A protein surface made of loops and crowded with aromatic and aliphatic side chains poses a double problem. A partner has to cover the greasy groups, yet any backbone amide or carbonyl it hides from water needs a new hydrogen bond. Such a site lies on a DUF3750 domain-containing protein from the Parcubacteria group, and the partner here is an 80-residue minibinder. All structures and binding effects below are inferred by computation, and none is an experimental observation.

Target sequence: MEFVKLFNKEKFQVFLLTCPATLPFAFWSHSWFVVNQRGQVSRWEIFLFQQKKHNKRWGHLHKDFYSPTRGLPIFVFAEDIPWQCVGLAGYLEGKKGSLAERVGDFVVDTPHNYPHCNNYYFSGPNSNSYTQWVIDHFPGCGLKLPTDAFGKDYQFAQPV

Starting binder: MKTADEEIADAIEELKGKGPDEVVLARLVVAPDDSFDNVYDRAYDAVDRELGADNVLMDARPGMADGYMILYLALKWRKQ

Predicted structure:
């Protein structure tokens, strides 16, 4: 998919992207945001990851861990072969003052507001729980996760 | 067929014989009365108990093979 041609450095944009998250078939998907703020591009997602620090449920909100449109690798430390089937679930676009700007500002501030920044459960909260949580703050924005985005139905204590 | 717990134990013993650049892969069958999260928790706890979680990179992916739900597990020593 050549949705990178949709980037416009003069505008505010929020892209909702997906890739497979299961082996060997795309039974579940992973989702993330790419936010463009007049040419300042950032990628936002939660995925399960162990690094130098540990936690049983150590998955956390990542900014720019991977390039904006790259699919997740099969395993983070094994073979760096990204999933090829990156899909565009939808995007928002506008000028200063638009819904796209407001949603983008909200996404970049999620490290301060999302309640599960350091938690990952396969059943939820997971990557799709995070992206759906953002979407739920903007009813009617038109962004929609695909049906195979398992975890999007996770019930937060205060979903709105 | 080995249980998820037996496969976890085998993967840990295999890693003990591996060098720092080598990956151990395991297929952890998720029983009908189990879950991906529970199997992951037991794998993490066993790795932490036997090897120390600070010493091991552990990654996991859900999947399916031959009609079974599988948690694919990858283990590697952390670089110093």
């Amino acid at each position: 998919m050549e949705f990178v041609k949709l980037f416009n450095k003069e505008k505010f944009q929020v892209f909702l992207l997906t890739c497979p998250a299961t082996l060997p078939f795309a039974f579940w998907s992973h989702s993330w945001f790419v936010v463009n703020q007049r040419g300042q591009v950032s990628r936002w997602e939660i995925f399960l990851f162990q690094q130098k620090k540990h936690n049983k449920r150590w998955g956390h909100l990542h900014k720019d861990f991977y390039s904006p449109t790259r699919g997740l690798p099969i395993f983070v430390f094994a073979e760096d072969i990204p999933w090829q089937c990156v899909g565009l679930a939808g995007y928002l676009e506008g000028k200063k003052g638009s819904l796209a700007e407001r949603v983008g500002d909200f996404v970049v501030d999620t490290p301060h507001n999302y309640p599960h920044c350091n938690n990952y459960y396969f059943s939820g909260p997971n990557s799709n729980s995070y992206t759906q949580w953002v979407i739920d703050h903007f009813p009617g924005c038109g962004l929609k996760l695909p049906t195979d985005a398992f975890g999007k139905d996770y019930q937060f204590a205060q979903p709105v | 067929m080995k249980t998820a717990d037996e496969e976890i134990a085998d993967a840990i013993e295999e890693l003990k014989g591996k060098g720092p650049d080598e990956v151990v892969l395991a297929r952890l069958v998720v029983a009908p009365d189990d879950s991906f999260d529970n199997v992951y928790d037991r794998a993490y706890d066993a790795v932490d108990r036997e090897l120390g979680a600070d010493n091991v990179l552990m990654d996991a992916r859900p999947g399916m093979a031959d009609g079974y739900m599988i948690l694919y597990l990858a283990l590697k020593w952390r670089k110093q």

In the starting model, the binder's second helix meets target W28, L48 and Y121 to S123, while its strands cover the target loops around L23 and F75. Each candidate carries mutations in the binder and is compared with the template, the best design up to that point. Only an advantageous candidate passes its mutations on.

The first candidate, D59I with R61Q, is predicted to be strongly damaging. Both positions are on the second strand. In the template, D59 lies against target F75 and F77 and hydrogen-bonds to the V76 backbone, while R61 rests on target L23 and F75 and bonds to the backbone of P73 and I74. The candidate has no reliable binding pose. Isoleucine cannot form side-chain hydrogen bonds and glutamine is shorter than arginine, so either could leave the target loop without a partner.

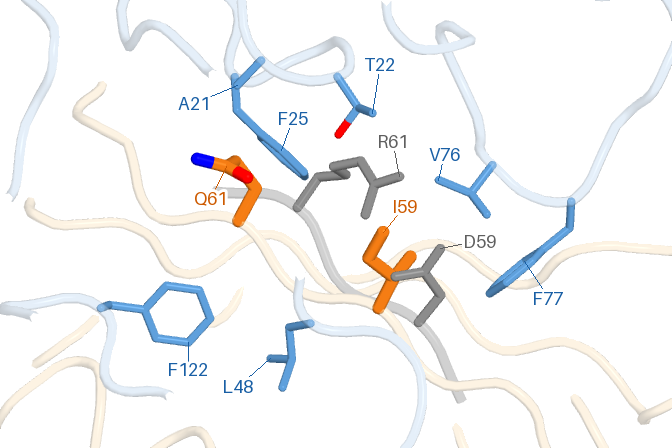
R61Q and D59I near target T22, V76 and F77, with old side chains in gray, new ones in orange and target residues in blue. Dashes in these pictures mark polar contacts in a single prediction; the text follows the consensus of the predictions, so the two can differ.

Pairing F36H with D54N is also predicted to be severely damaging. Binder F36, on the second helix, nestles against target W28 and F122, whereas the loop residue D54 only grazes target K52. The modelled placement becomes uncertain. A polar imidazole in an aromatic cluster seems the likelier cause, although the lost charge near K52 may contribute.

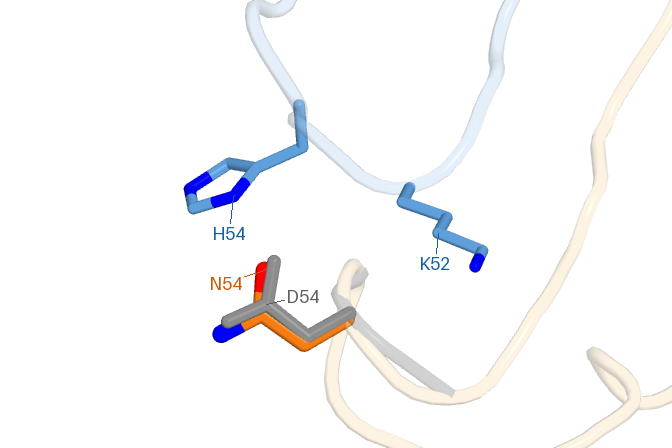
D54N beside target K52 and H54, overlaid on the template pose.

Next come R61K and M64K, both on the second strand, and together they are predicted to be advantageous. K61 keeps the contacts with target L23 and F75 and the bond to the I74 backbone, giving up the bond to P73 but now leaning on I74. K64 preserves the backbone pairing with target L23 and adds contact with F27. Lysine may suit these places because its methylene chain can lie along nonpolar groups while its tip takes polar partners. The credit is shared, and this candidate becomes the template.

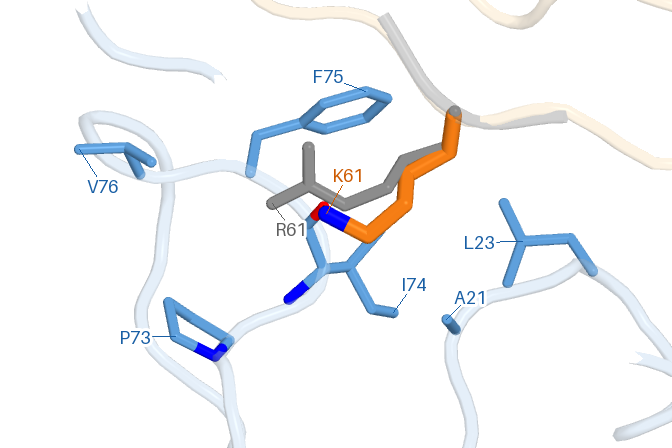
R61K among target L23, P73, I74 and F75.

For D37T with K64E, the prediction is heavy damage. Helix residue D37 sits against target Y121 and F122, hydrogen-bonding to the backbone of F122 and S123 and to the S123 side chain. Threonine probably cannot reproduce what a carboxylate does there, and glutamate at 64 brings a negative charge toward target F27. No dependable complex emerges to tell the effects apart.

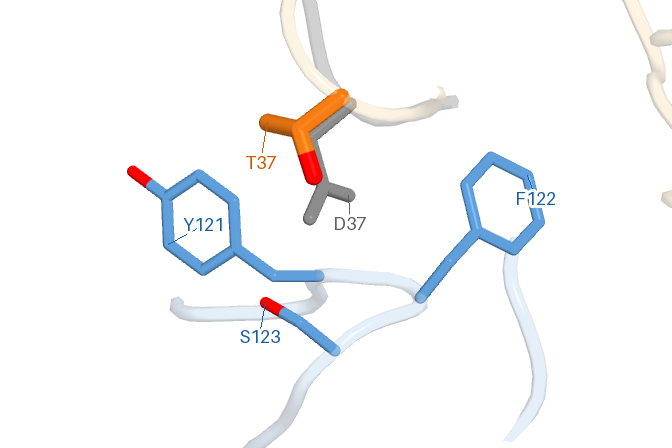
D37T at target Y121, F122 and S123, overlaid on the template pose.

The combination of D37M and P62F is likewise predicted to be highly damaging. Methionine offers little to replace the hydrogen bonds of D37. Binder P62 fits against target W28 and F122, and its backbone pairs with that of L23. Phenylalanine could crowd this spot and would remove proline's restraint on the strand, but the candidate's position on the target is too uncertain to check.

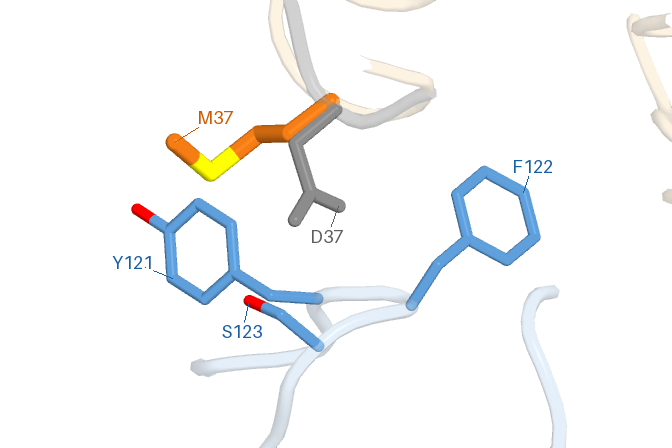
D37M near target Y121 to S123, superposed on the template pose.

A candidate carrying A60E and M69G is predicted to be very damaging. Binder A60, on the second strand, lightly brushes target L48, F75 and F122, and M69, on the third, skims target F27. The model no longer settles on a binding mode. Glutamate would push a charge into greasy surroundings, and glycine may loosen the binder's sheet.

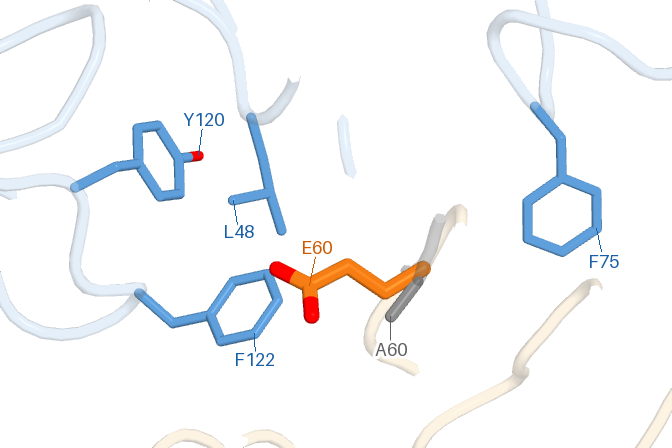
A60E among target L48, F75, Y120 and F122, overlaid on the template pose.

With A60L and L75I, the predicted effect is again strongly damaging. Here a pose survives: L60 presses on target L48 but no longer brushes F75 or F122, and I75, on the third strand, stays as marginal to target F77 as the leucine was. Since both charged and nonpolar replacements of A60 appear in poor candidates, space there may be limited, though neither is tested alone.

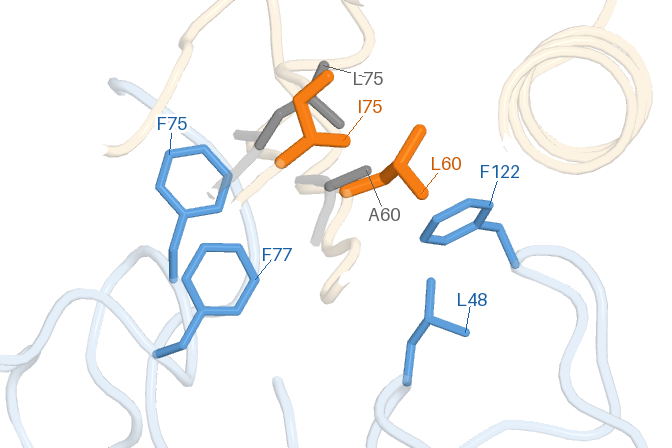
A60L and L75I with target L48, F75, F77 and F122.

M58Y together with K76E is predicted to do severe damage. Both strand positions are near target F77, which M58 hardly reaches and K76 lies against. The candidate cannot be placed with confidence. Glutamate has a shorter nonpolar stem than lysine and a charge less suited to an aromatic face, although the bulky tyrosine may also interfere.

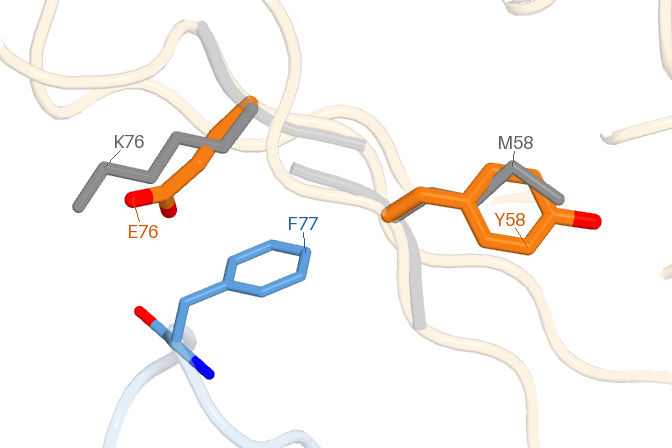
M58Y and K76E around target F77, superposed on the template pose.

The third-strand mutations Y72W and W77Y are predicted to be tolerated, with no clear change. W72 rests on target L23 as the tyrosine did, and neither residue at binder position 77 makes lasting contact. The larger ring seems to fit without gaining anything, so the template stands.

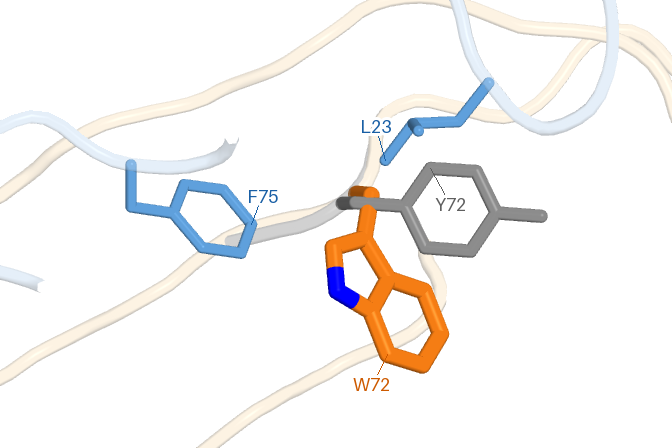
Y72W beside target L23 and F75.

Introducing D59W and A74L is predicted to be deeply damaging. Binder D59 and A74, on neighbouring strands, both meet target F75 and F77. Enlarging them plausibly fills the room those rings occupy, and tryptophan also removes the carboxylate that bonds to the target V76 backbone. No credible pose remains.

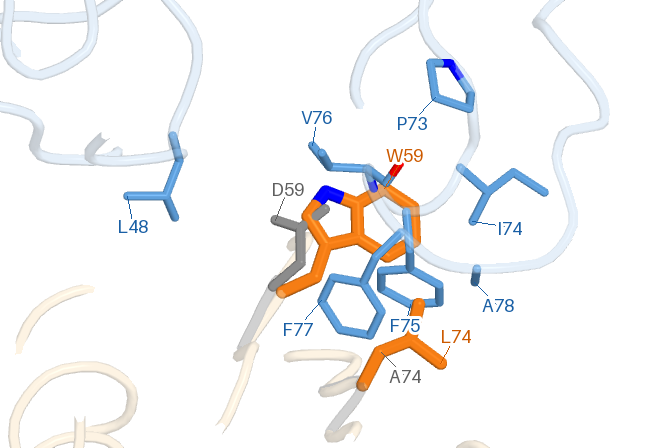
D59W and A74L against the target loop from P73 to A78, overlaid on the template pose.

Y40N with L57A is predicted to be strongly damaging as well. On the helix, Y40 spans target L48 and F122, but N40 reaches only F122. On the second strand, L57 touches target F49 and F77, but A57 keeps only F77. The complex still forms in the model, and the penalty probably comes from uncovering the target's L48 and F49.

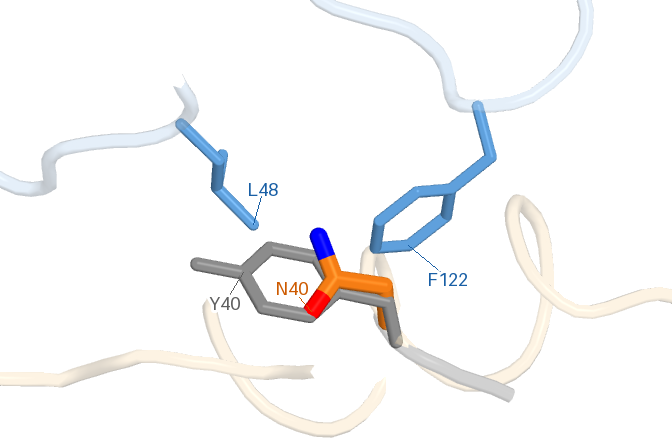
Y40N next to target L48 and F122.

The pair M58L and K64F is predicted to be tolerated, performing about as well as the template. L58 remains at the fringe of target F77. F64 retains the backbone pairing with target L23 and the contact with F27, and extends to W28. That extra aromatic contact brings no net gain, which suggests that position 64 does not specifically need lysine. Neither mutation is kept.

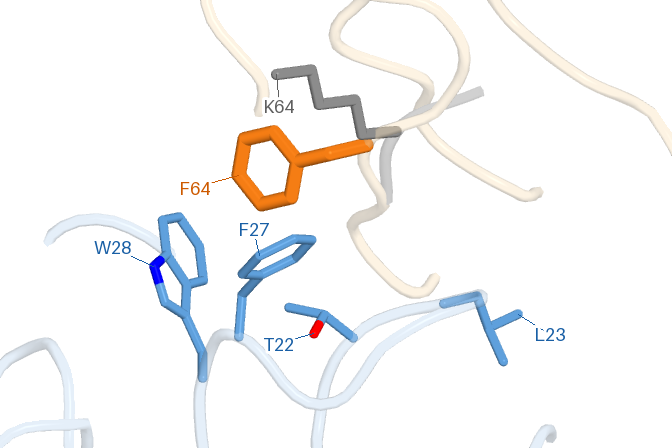
K64F near target T22, L23, F27 and W28.

Combining M58F with the reversion K61R is predicted to be damaging, though less so than the other losses so far. F58 makes only glancing contact with target F77. R61 touches target L23, I74 and F75 just as lysine does, and even restores the bond to the P73 backbone. These contacts do not explain the decline. It fits a preference for lysine at 61, but phenylalanine at 58 could equally be responsible.

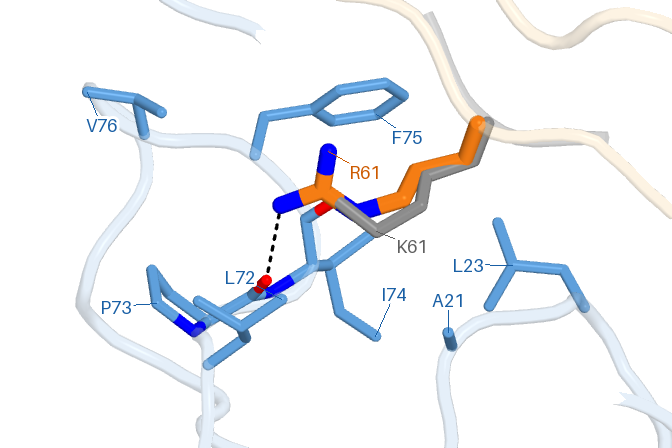
K61R beside target L23 and the loop from L72 to V76.

For L71Y and Y72F, on the third strand, the predicted damage is large. Binder L71 meets target F122, and Y72 meets target L23. The candidate lacks a trustworthy pose. Tyrosine at 71 may be too bulky beside F122. The missing hydroxyl at 72 looks less suspect because tryptophan is accepted there, although tryptophan also has a hydrogen-bond donor.

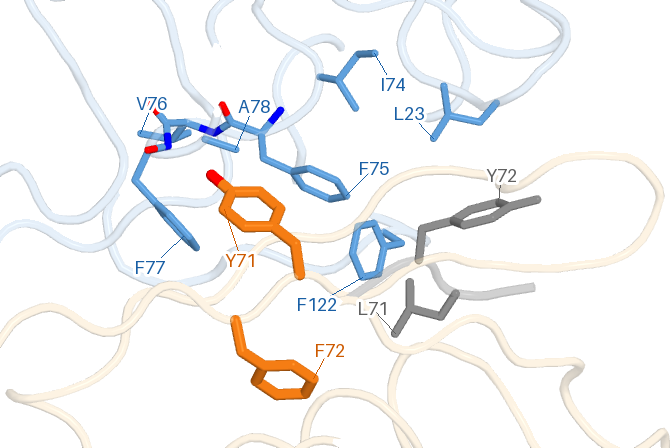
L71Y and Y72F near target L23, F75 and F122, overlaid on the template pose.

D59V with K76Y is predicted to be severely damaging. Valine cannot take over the bond from D59 to the target V76 backbone, and tyrosine puts a rigid ring where flexible K76 lay on target F77. Again the binding mode is unresolved. Isoleucine, tryptophan and valine at 59 all accompany this result, which points to a need for the aspartate, although each comes with another mutation.

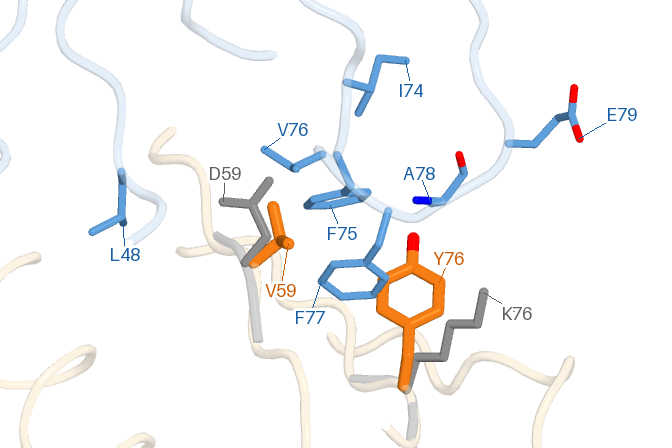
D59V and K76Y along target I74 to E79, superposed on the template pose.

The mutations D41K and M58K are predicted to be advantageous. Helix position 41 has no persistent target contact before or after, and K58 just skims target F49 as well as F77. Elsewhere, binder D54 now meets target K53, and binder Y72 reaches target F75. The mutated side chains explain little directly, but the added positive charge on this acidic binder, or a small shift in its seating, may help. Both lysines enter the template.

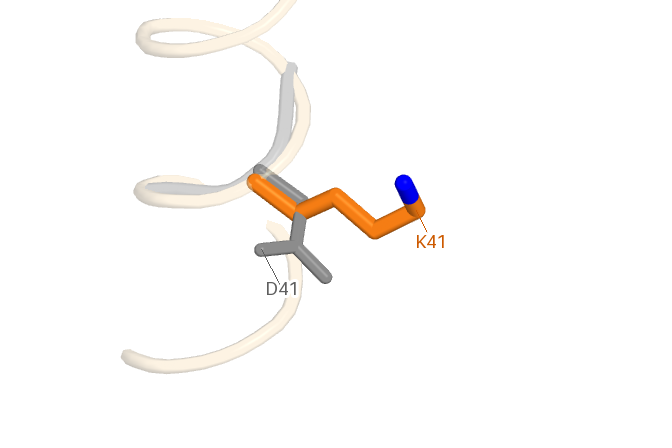
D41K, with no target residue close enough to be drawn.

Y44W with A65R is predicted to be advantageous too. On the second helix, Y44 has no stable contact, whereas W44 lies against target L48. Position 65, on the second strand, stays clear of the target as either residue, and the contact between binder D54 and target K53 disappears. The indole covering L48 is the most visible explanation, though an indirect effect of the arginine is possible. Both mutations are carried forward.

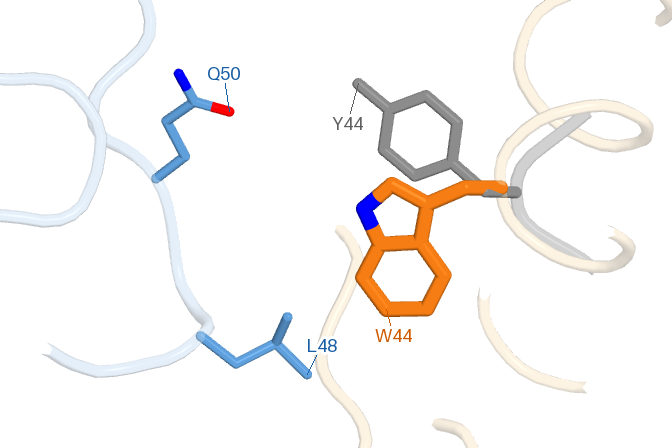
Y44W beside target L48 and Q50.

That candidate is the best design overall. It differs from the start by D41K, Y44W, M58K, R61K, M64K and A65R, is predicted to be far better, and has a confidently modelled interface. In this model, binder K41 touches target Y121, and both K41 and Y40 hydrogen-bond to the target Y120 backbone. Binder K61 bonds to the target P73 backbone, and M69 takes over from K64 against target F27.

Final binder: MKTADEEIADAIEELKGKGPDEVVLARLVVAPDDSFDNVYKRAWDAVDRELGADNVLKDAKPGKRDGYMILYLALKWRKQ

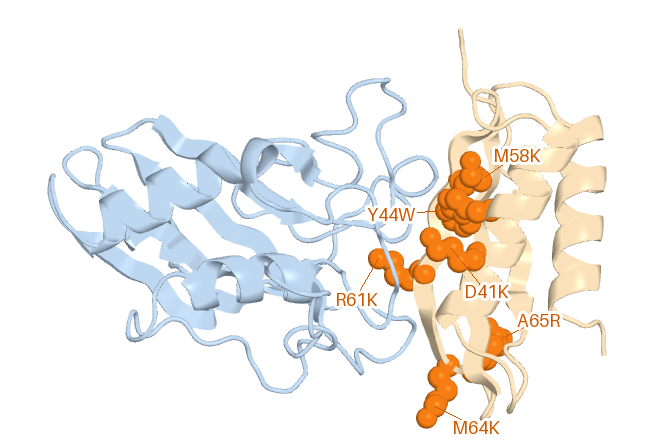
The whole final complex, with the target in pale blue, the binder in pale orange and side chains that differ from the start as orange spheres.

For this target, the predictions favor a nonpolar face with precisely placed polar groups, with the caveat that every mutation was assessed in a pair. On the binder, they favor aspartate at 37 for the target's F122 and S123, aspartate at 59 for its V76 backbone, and a long basic side chain at 61, with lysine in the best design. Aromatic residues at 36, 40 and 44 cover target W28, F122 and L48, while leucines at 57 and 71, an aromatic ring at 72 and lysine at 76 complete the packing. Proline at 62 and the backbone at 64 pair with target L23, and positions 60 and 74 appear best kept small. Basic residues at 41, 58, 64 and 65 accompany the predicted gains. The changes to avoid are replacing either key aspartate, shrinking the side chains that cover target L48 and F49, crowding target F75, F77 or F122, and placing glutamate at binder positions 60, 64 or 76.